# A minibinder for a Falseniella ignava HTH gntR-type domain-containing protein

Target sequence: MNINSHLPIYEQLKQYFKSEIVSGNLTPGQELPSRRSIAQEFKVNPNTVQRAFKELEEEHIITTDANVPSRVTEDIQIIDALRHTLLQQAMIDFYQLIQQLNISPRTALEALNEFIQQKEEKQ

Starting binder sequence: MTESEALREFYRDRSARFERKLRGASPAEAKQLLFRFRLVLLVAASAAEGDPELKARLVRRFREVQAQ

All structures and binding effects described here were computed, and none was measured.

## Helices 2 and 3 against the target's N-terminus and Y16

Round 1 tested V59I in binder helix 3. The variant's affinity was estimated to be close to that of the reference, the best design so far, which here was the starting binder. V59 had rested against target I3, whereas the larger isoleucine only grazed target I3 and S5. The extra methyl group apparently added nothing useful, and valine stayed.

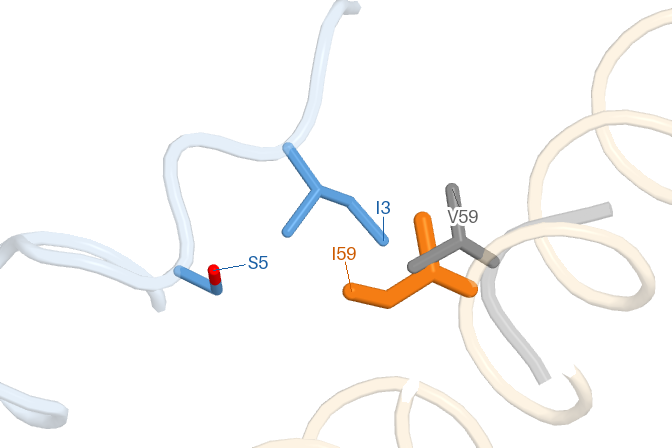
V59I beside target I3 and S5, with the old side chain in gray, the new one in orange and target residues in blue. In every panel, a dashed line is a polar contact in that particular model; the text follows the consensus of the predictions, so the two can differ.

In round 2 the binder was altered by F35K in helix 2, and its predicted grip was greatly loosened. F35 had nestled among target Y16, F17, E20, L26 and P33, with a backbone hydrogen bond to Y16. The lysine variant could not be placed reliably on the target. A flexible, charged chain was probably a poor replacement for a ring in this largely hydrophobic pocket, so F35 was retained.

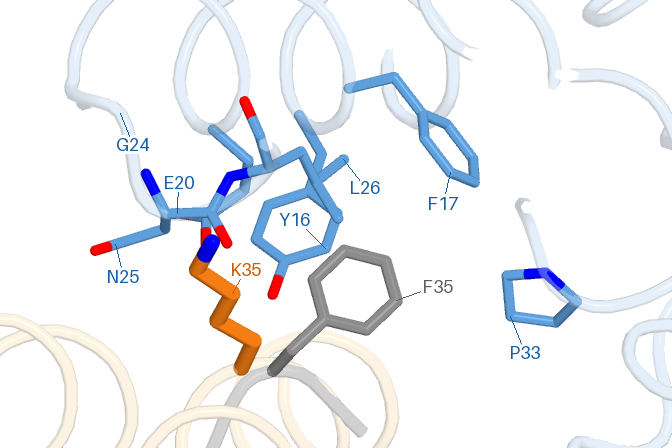
F35K laid onto the earlier design's pose, with target Y16, F17, E20, L26 and P33.

Round 3 brought K55E in helix 3, a downgrade to predicted binding. K55 had lain against target S5 and hydrogen-bonded to it, while the glutamate variant's binding mode was uncertain. Being shorter and negatively charged, glutamate may have been unable to replace lysine as a donor to the serine hydroxyl. The reference was unchanged.

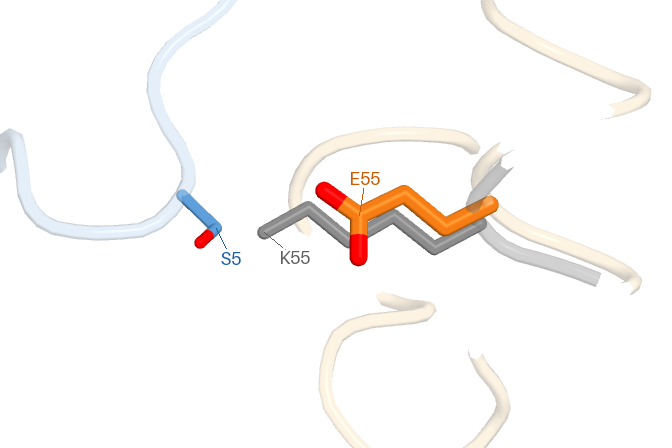
K55E near target S5.

## The rim of the interface

The L34R variant of round 4 had a higher estimated affinity than the reference and replaced it. Leucine and arginine at this helix 2 position both merely brushed target Y16, although binder R14 gained packing against target E41. Arginine may suit a partly exposed site better than leucine, but the local contacts did not explain the gain.

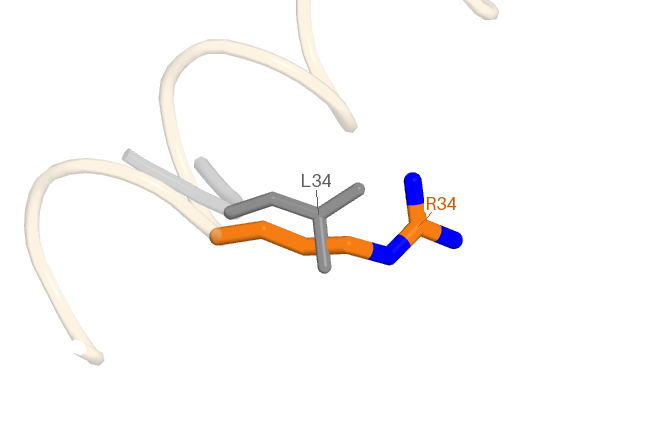
L34R, with no target residue close enough to be drawn.

Round 5 altered helix 2 by Q32W, V40L and S46N, and the modelled grip tightened greatly. Q32 had only skimmed target Q30, whereas W32 lay against target P33, a favorable kind of pairing between an aromatic face and a proline ring. L40 kept valine's contact with target F42. N46 settled against target I9, which serine had scarcely reached. Elsewhere, binder F10 lost target F42, binder R14 lost its packing against E41, and binder R36 lost a hydrogen bond to S37. The gain could not be assigned to any one substitution, and all three entered the reference.

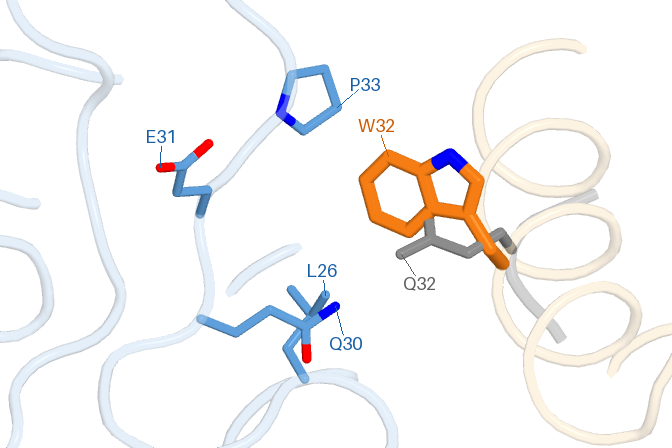
Q32W with target L26, Q30, E31 and P33.

R63Q in helix 3, tested in round 6, counted as an upgrade to predicted binding. R63 had made no lasting contact with the target, but glutamine hydrogen-bonded to the backbone of target M1. Its shorter, neutral side chain probably fitted the start of the target chain better. Q63 was carried forward.

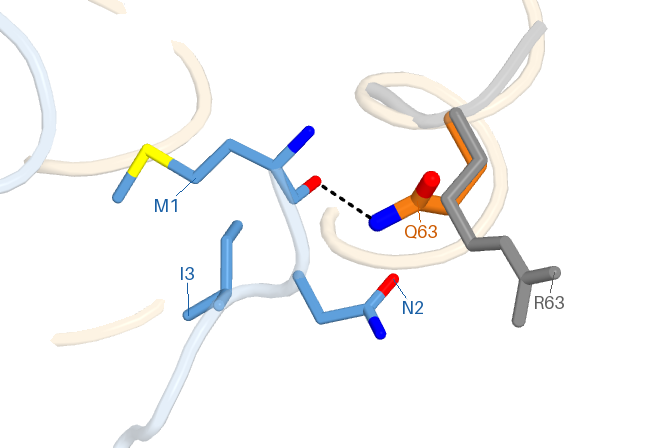
R63Q beside target M1, N2 and I3.

## Binder position 38 and target E20

Round 7 tested R38H in helix 2, and affinity was estimated to be far lower than that of the reference. R38 had packed against target Y16, hydrogen-bonded to it and formed a salt bridge with target E20. Histidine preserved both interactions with Y16 but not the salt bridge. Binder L39 and L42 picked up target F17 and L13, respectively, while binder Q63 lost its bond to M1. The result suggested that arginine's reach and charge mattered, and R38 stayed.

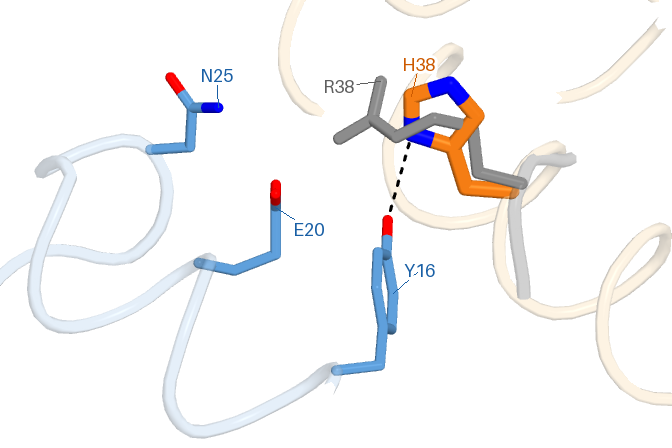
R38H with target Y16, E20 and N25.

In round 8 the same position was altered by R38Y, which also loosened the predicted grip severely. No dependable complex emerged, so tyrosine's contacts could not be compared with arginine's. Like histidine, it offered a ring and a hydrogen-bonding group, but no steady positive charge for target E20. Arginine was again retained.

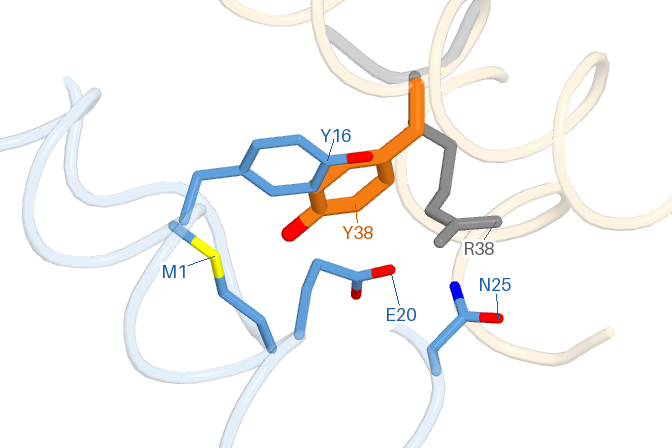
R38Y laid onto the earlier design's pose, with target M1, Y16, E20 and N25.

## Helix 1 and its helix 2 neighbors

Round 9 combined A6K, F18Y and L22I in helix 1, which amounted to a downgrade in computed binding. None of the original residues had engaged the target consistently, and of the new ones only Y18 did, hydrogen-bonding to target E41. Binder V59 also sat more closely against target I3. However, binder R14 lost its bond to the E41 backbone, and binder R38 lost its bond to Y16. The new hydrogen bond may have come at the expense of existing ones, and the set was dropped.

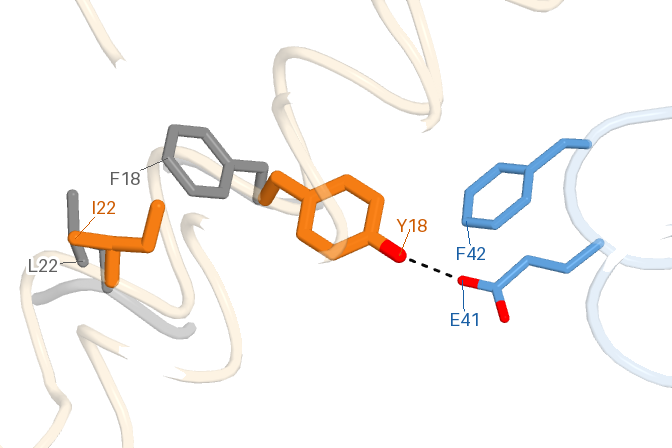
F18Y and L22I with target E41 and F42.

The round 10 variant carried F18Y with F37L and A44G in helix 2, and its estimated affinity fell far below the reference's. Y18 again reached target E41, and binder Y11 gained a hydrogen bond to the target F42 backbone. Positions 37 and 44 stayed clear of the target before and after. Yet binder R38 lost its bond to Y16, L39 its contact with I38, and Q63 its bond to M1. A smaller side chain at 37 and a helix-weakening glycine could have unsettled the binding helix, though neither was tested alone. None was kept.

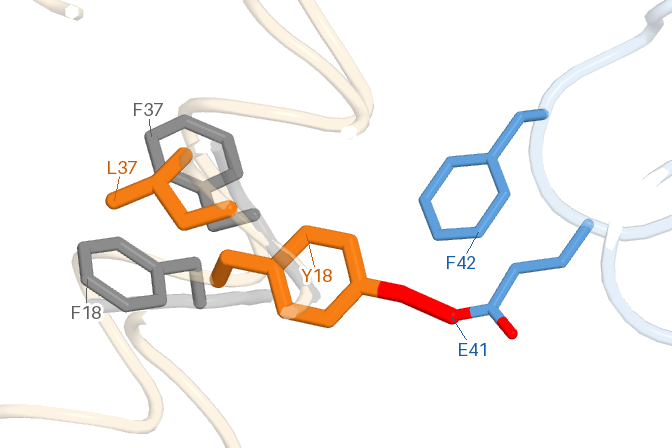
F18Y and F37L with target E41 and F42.

Round 11 altered the binder by W32H, and its modelled hold weakened sharply. Tryptophan had covered target P33, but histidine found no stable partner. Binder R38 also lost its bond to Y16, and binder F62 and Q63 both let go of target M1. The smaller, more polar ring seemed unable to secure this edge of the interface. This single substitution supported a real contribution from W32, which stayed.

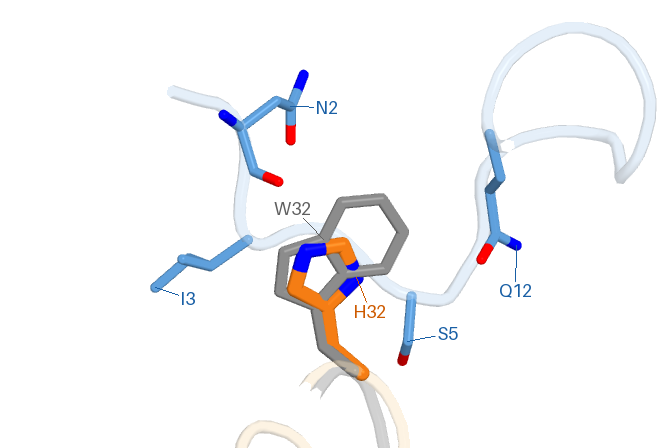
W32H with target N2, I3, S5 and Q12, the old binder laid onto the new pose.

In round 12, S15A and K21L in helix 1 joined V59I, for a large downgrade in predicted binding. Positions 15 and 21 lay away from the target in both designs. I59 pressed against target I3, which valine by then only brushed, but binder R38 lost its hydrogen bond to Y16. V59I alone had been neutral on the starting binder, so the helix 1 changes may have been responsible. The contacts did not account for so large a drop, and the reference stood.

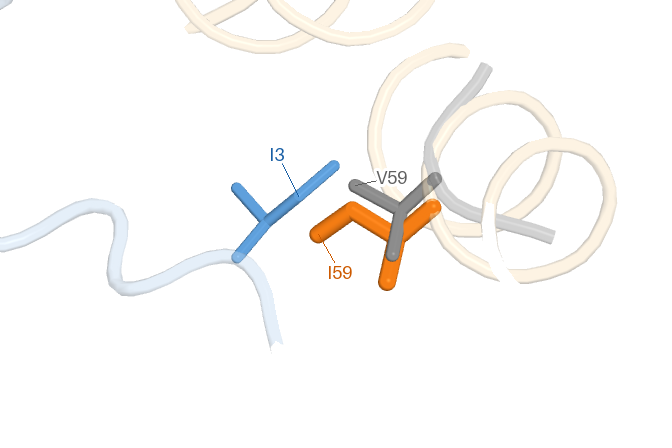
V59I beside target I3.

## Contacts near target S5, I9 and Q12

The K55R variant of round 13 had an estimated affinity close to the reference's. Arginine preserved lysine's hydrogen bond to target S5, although binder R14 lost its bond to the E41 backbone. Together with K55E, this suggested that the position favored a long, positively charged donor. With nothing gained, lysine remained.

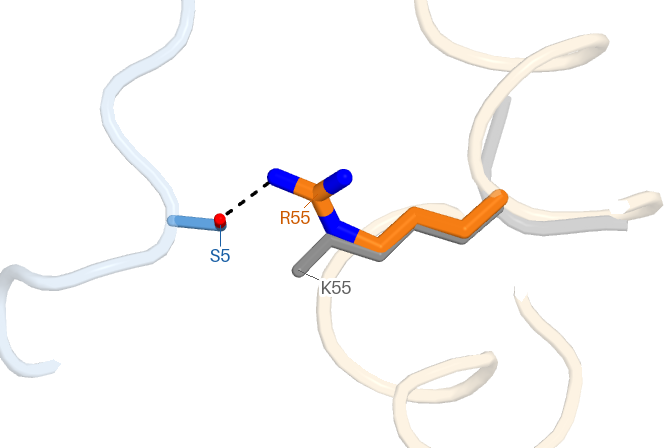
K55R beside target S5.

Round 14 altered the binder by F10Y, K21L and W32Q. Its predicted grip loosened greatly, and it was modelled in a different orientation. Position 10 left target K43 to hydrogen-bond with E20 and lie against N25. Position 32 left target P33 and only skimmed S5 and Q12, while position 21 remained out of contact. Removing tryptophan may have contributed, as round 11 suggested, but the starting binder had reached the original site with Q32, so that change alone was an incomplete explanation. The variant was discarded.

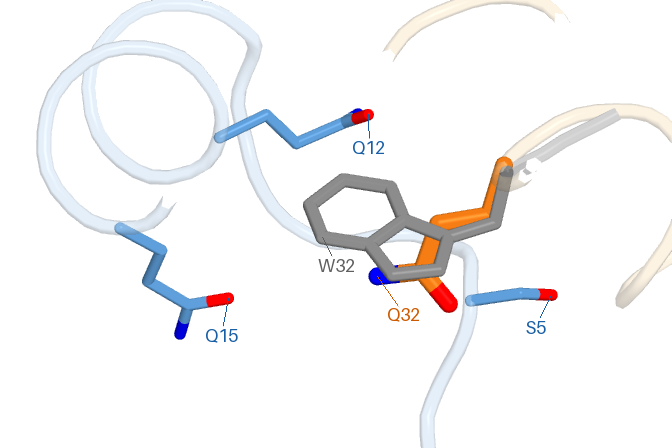
W32Q with target S5, Q12 and Q15, the old binder laid onto the new pose.

N46H in round 15 was a neutral substitution for computed binding. Histidine leaned against target I9 just as asparagine had, so this helix 2 position appeared to accept either flat, polar side chain. N46 stayed in the reference.

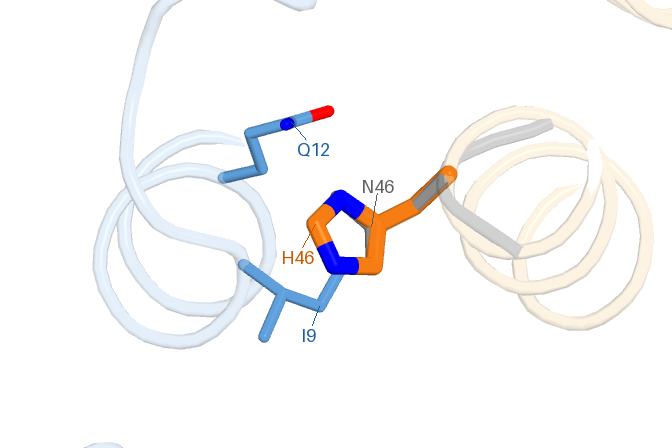
N46H with target I9 and Q12.

Round 16 tested N46L, whose affinity was estimated to be far lower than the reference's. Asparagine's contact with target I9 might have suggested a hydrophobic replacement, but the leucine variant had no trustworthy placement. Serine, asparagine and histidine had all been accommodated, so polarity near target Q12, or leucine's branched shape, may have mattered. Asparagine was kept.

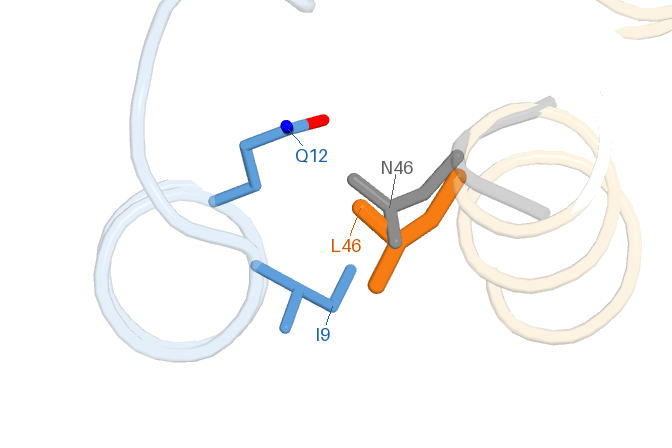
N46L laid onto the earlier design's pose, with target I9 and Q12.

## The hydrophobic surface from target I3 to F42

In round 17 the binder was altered by F10Y, L39M and F62L, one in each helix, and its predicted hold slackened severely. Binder F10 had contacted target K43, L39 had sat among target Y16, I38 and F42, and F62 had spanned target M1, I3 and Y16. The variant's position on the target was too uncertain to read new contacts. Reshaping several fitted side chains probably disrupted the packing, but their effects could not be separated. All were reverted.

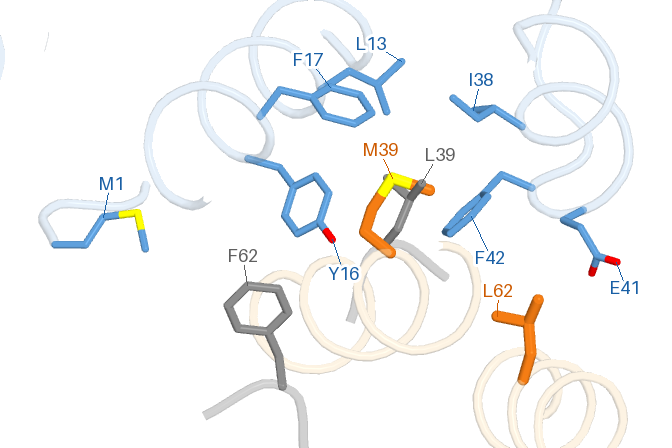
L39M and F62L with target M1, L13, Y16, F17, I38, E41 and F42.

V59L in round 18 was a downgrade to modelled binding. Valine's slight contact with target I3 gave way to an equally slight one with S5. Binder R38 and K55 lost their hydrogen bonds to Y16 and S5, and binder F62 lost M1. Leucine branches farther from the backbone than valine or isoleucine and may have displaced its neighbors. V59 remained.

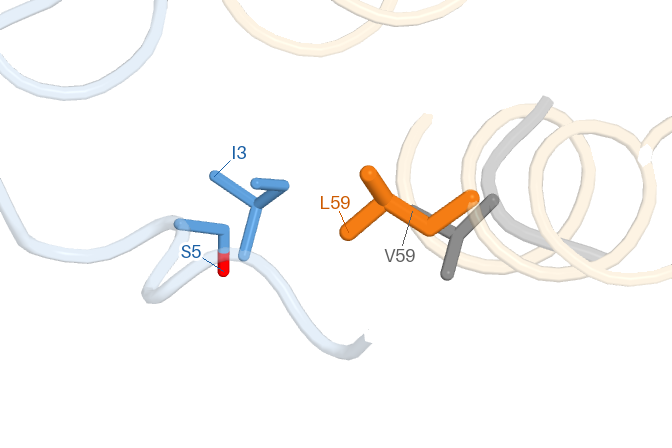
V59L with target I3 and S5.

The F62K variant of round 19 had a far lower estimated affinity than the reference. Phenylalanine's contacts with target M1, I3 and Y16 vanished, and lysine instead lay against target E41 in a salt bridge. Binder R38, K55 and Q63 lost their bonds to Y16, S5 and M1. The new charge pair apparently could not replace the aromatic packing, and F62 was retained.

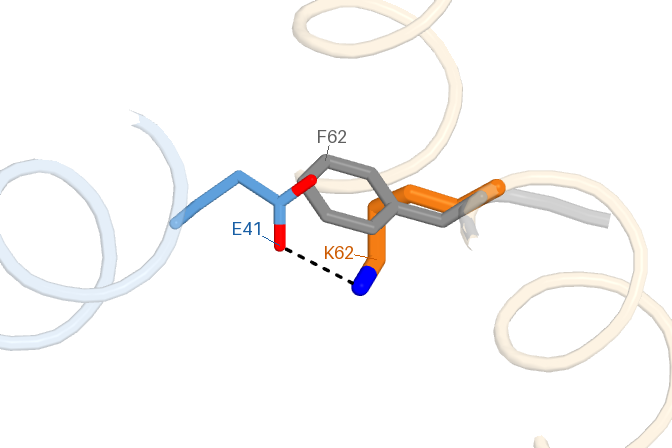
F62K with target E41, the old binder laid onto the new pose.

## The whole interface

The best design came from round 6 and carried Q32W, L34R, V40L, S46N and R63Q. It was predicted to bind far better than the starting binder, with a confidently modelled interface.

Final binder sequence: MTESEALREFYRDRSARFERKLRGASPAEAKWLRFRFRLLLLVAANAAEGDPELKARLVRRFQEVQAQ

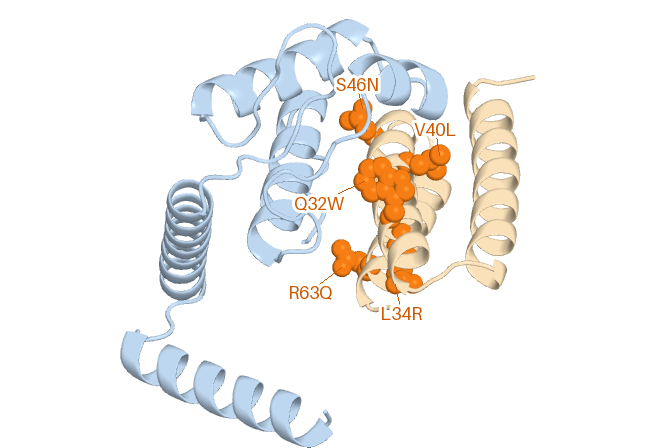
The whole final complex, with the target in pale blue, the binder in pale orange and side chains that differ from the start as orange spheres.

The predictions favored a hydrophobic center around target Y16 and F42. Binder F35 and F62 supplied aromatic rings on either side of Y16, W32 covered target P33, and aliphatic L39, L40, L42 and V43 filled the space along Y16, F42 and V44.

Around that center, the models favored arginine at binder position 38 for target E20, lysine or arginine at 55 for S5, glutamine at 63 for the M1 backbone, and asparagine or histidine at 46 beside I9. Valine sufficed at 59, and arginine was preferred to leucine at 34 for unclear reasons. Binder R14 and R36 engaged target E41 but were never varied.

The predictions disfavored lysine at 35 or 62, histidine at 32, histidine or tyrosine at 38, glutamate at 55, and leucine at 46 or 59. They also argued for caution with grouped changes away from the target, and against trading established contacts for a single new hydrogen bond or salt bridge.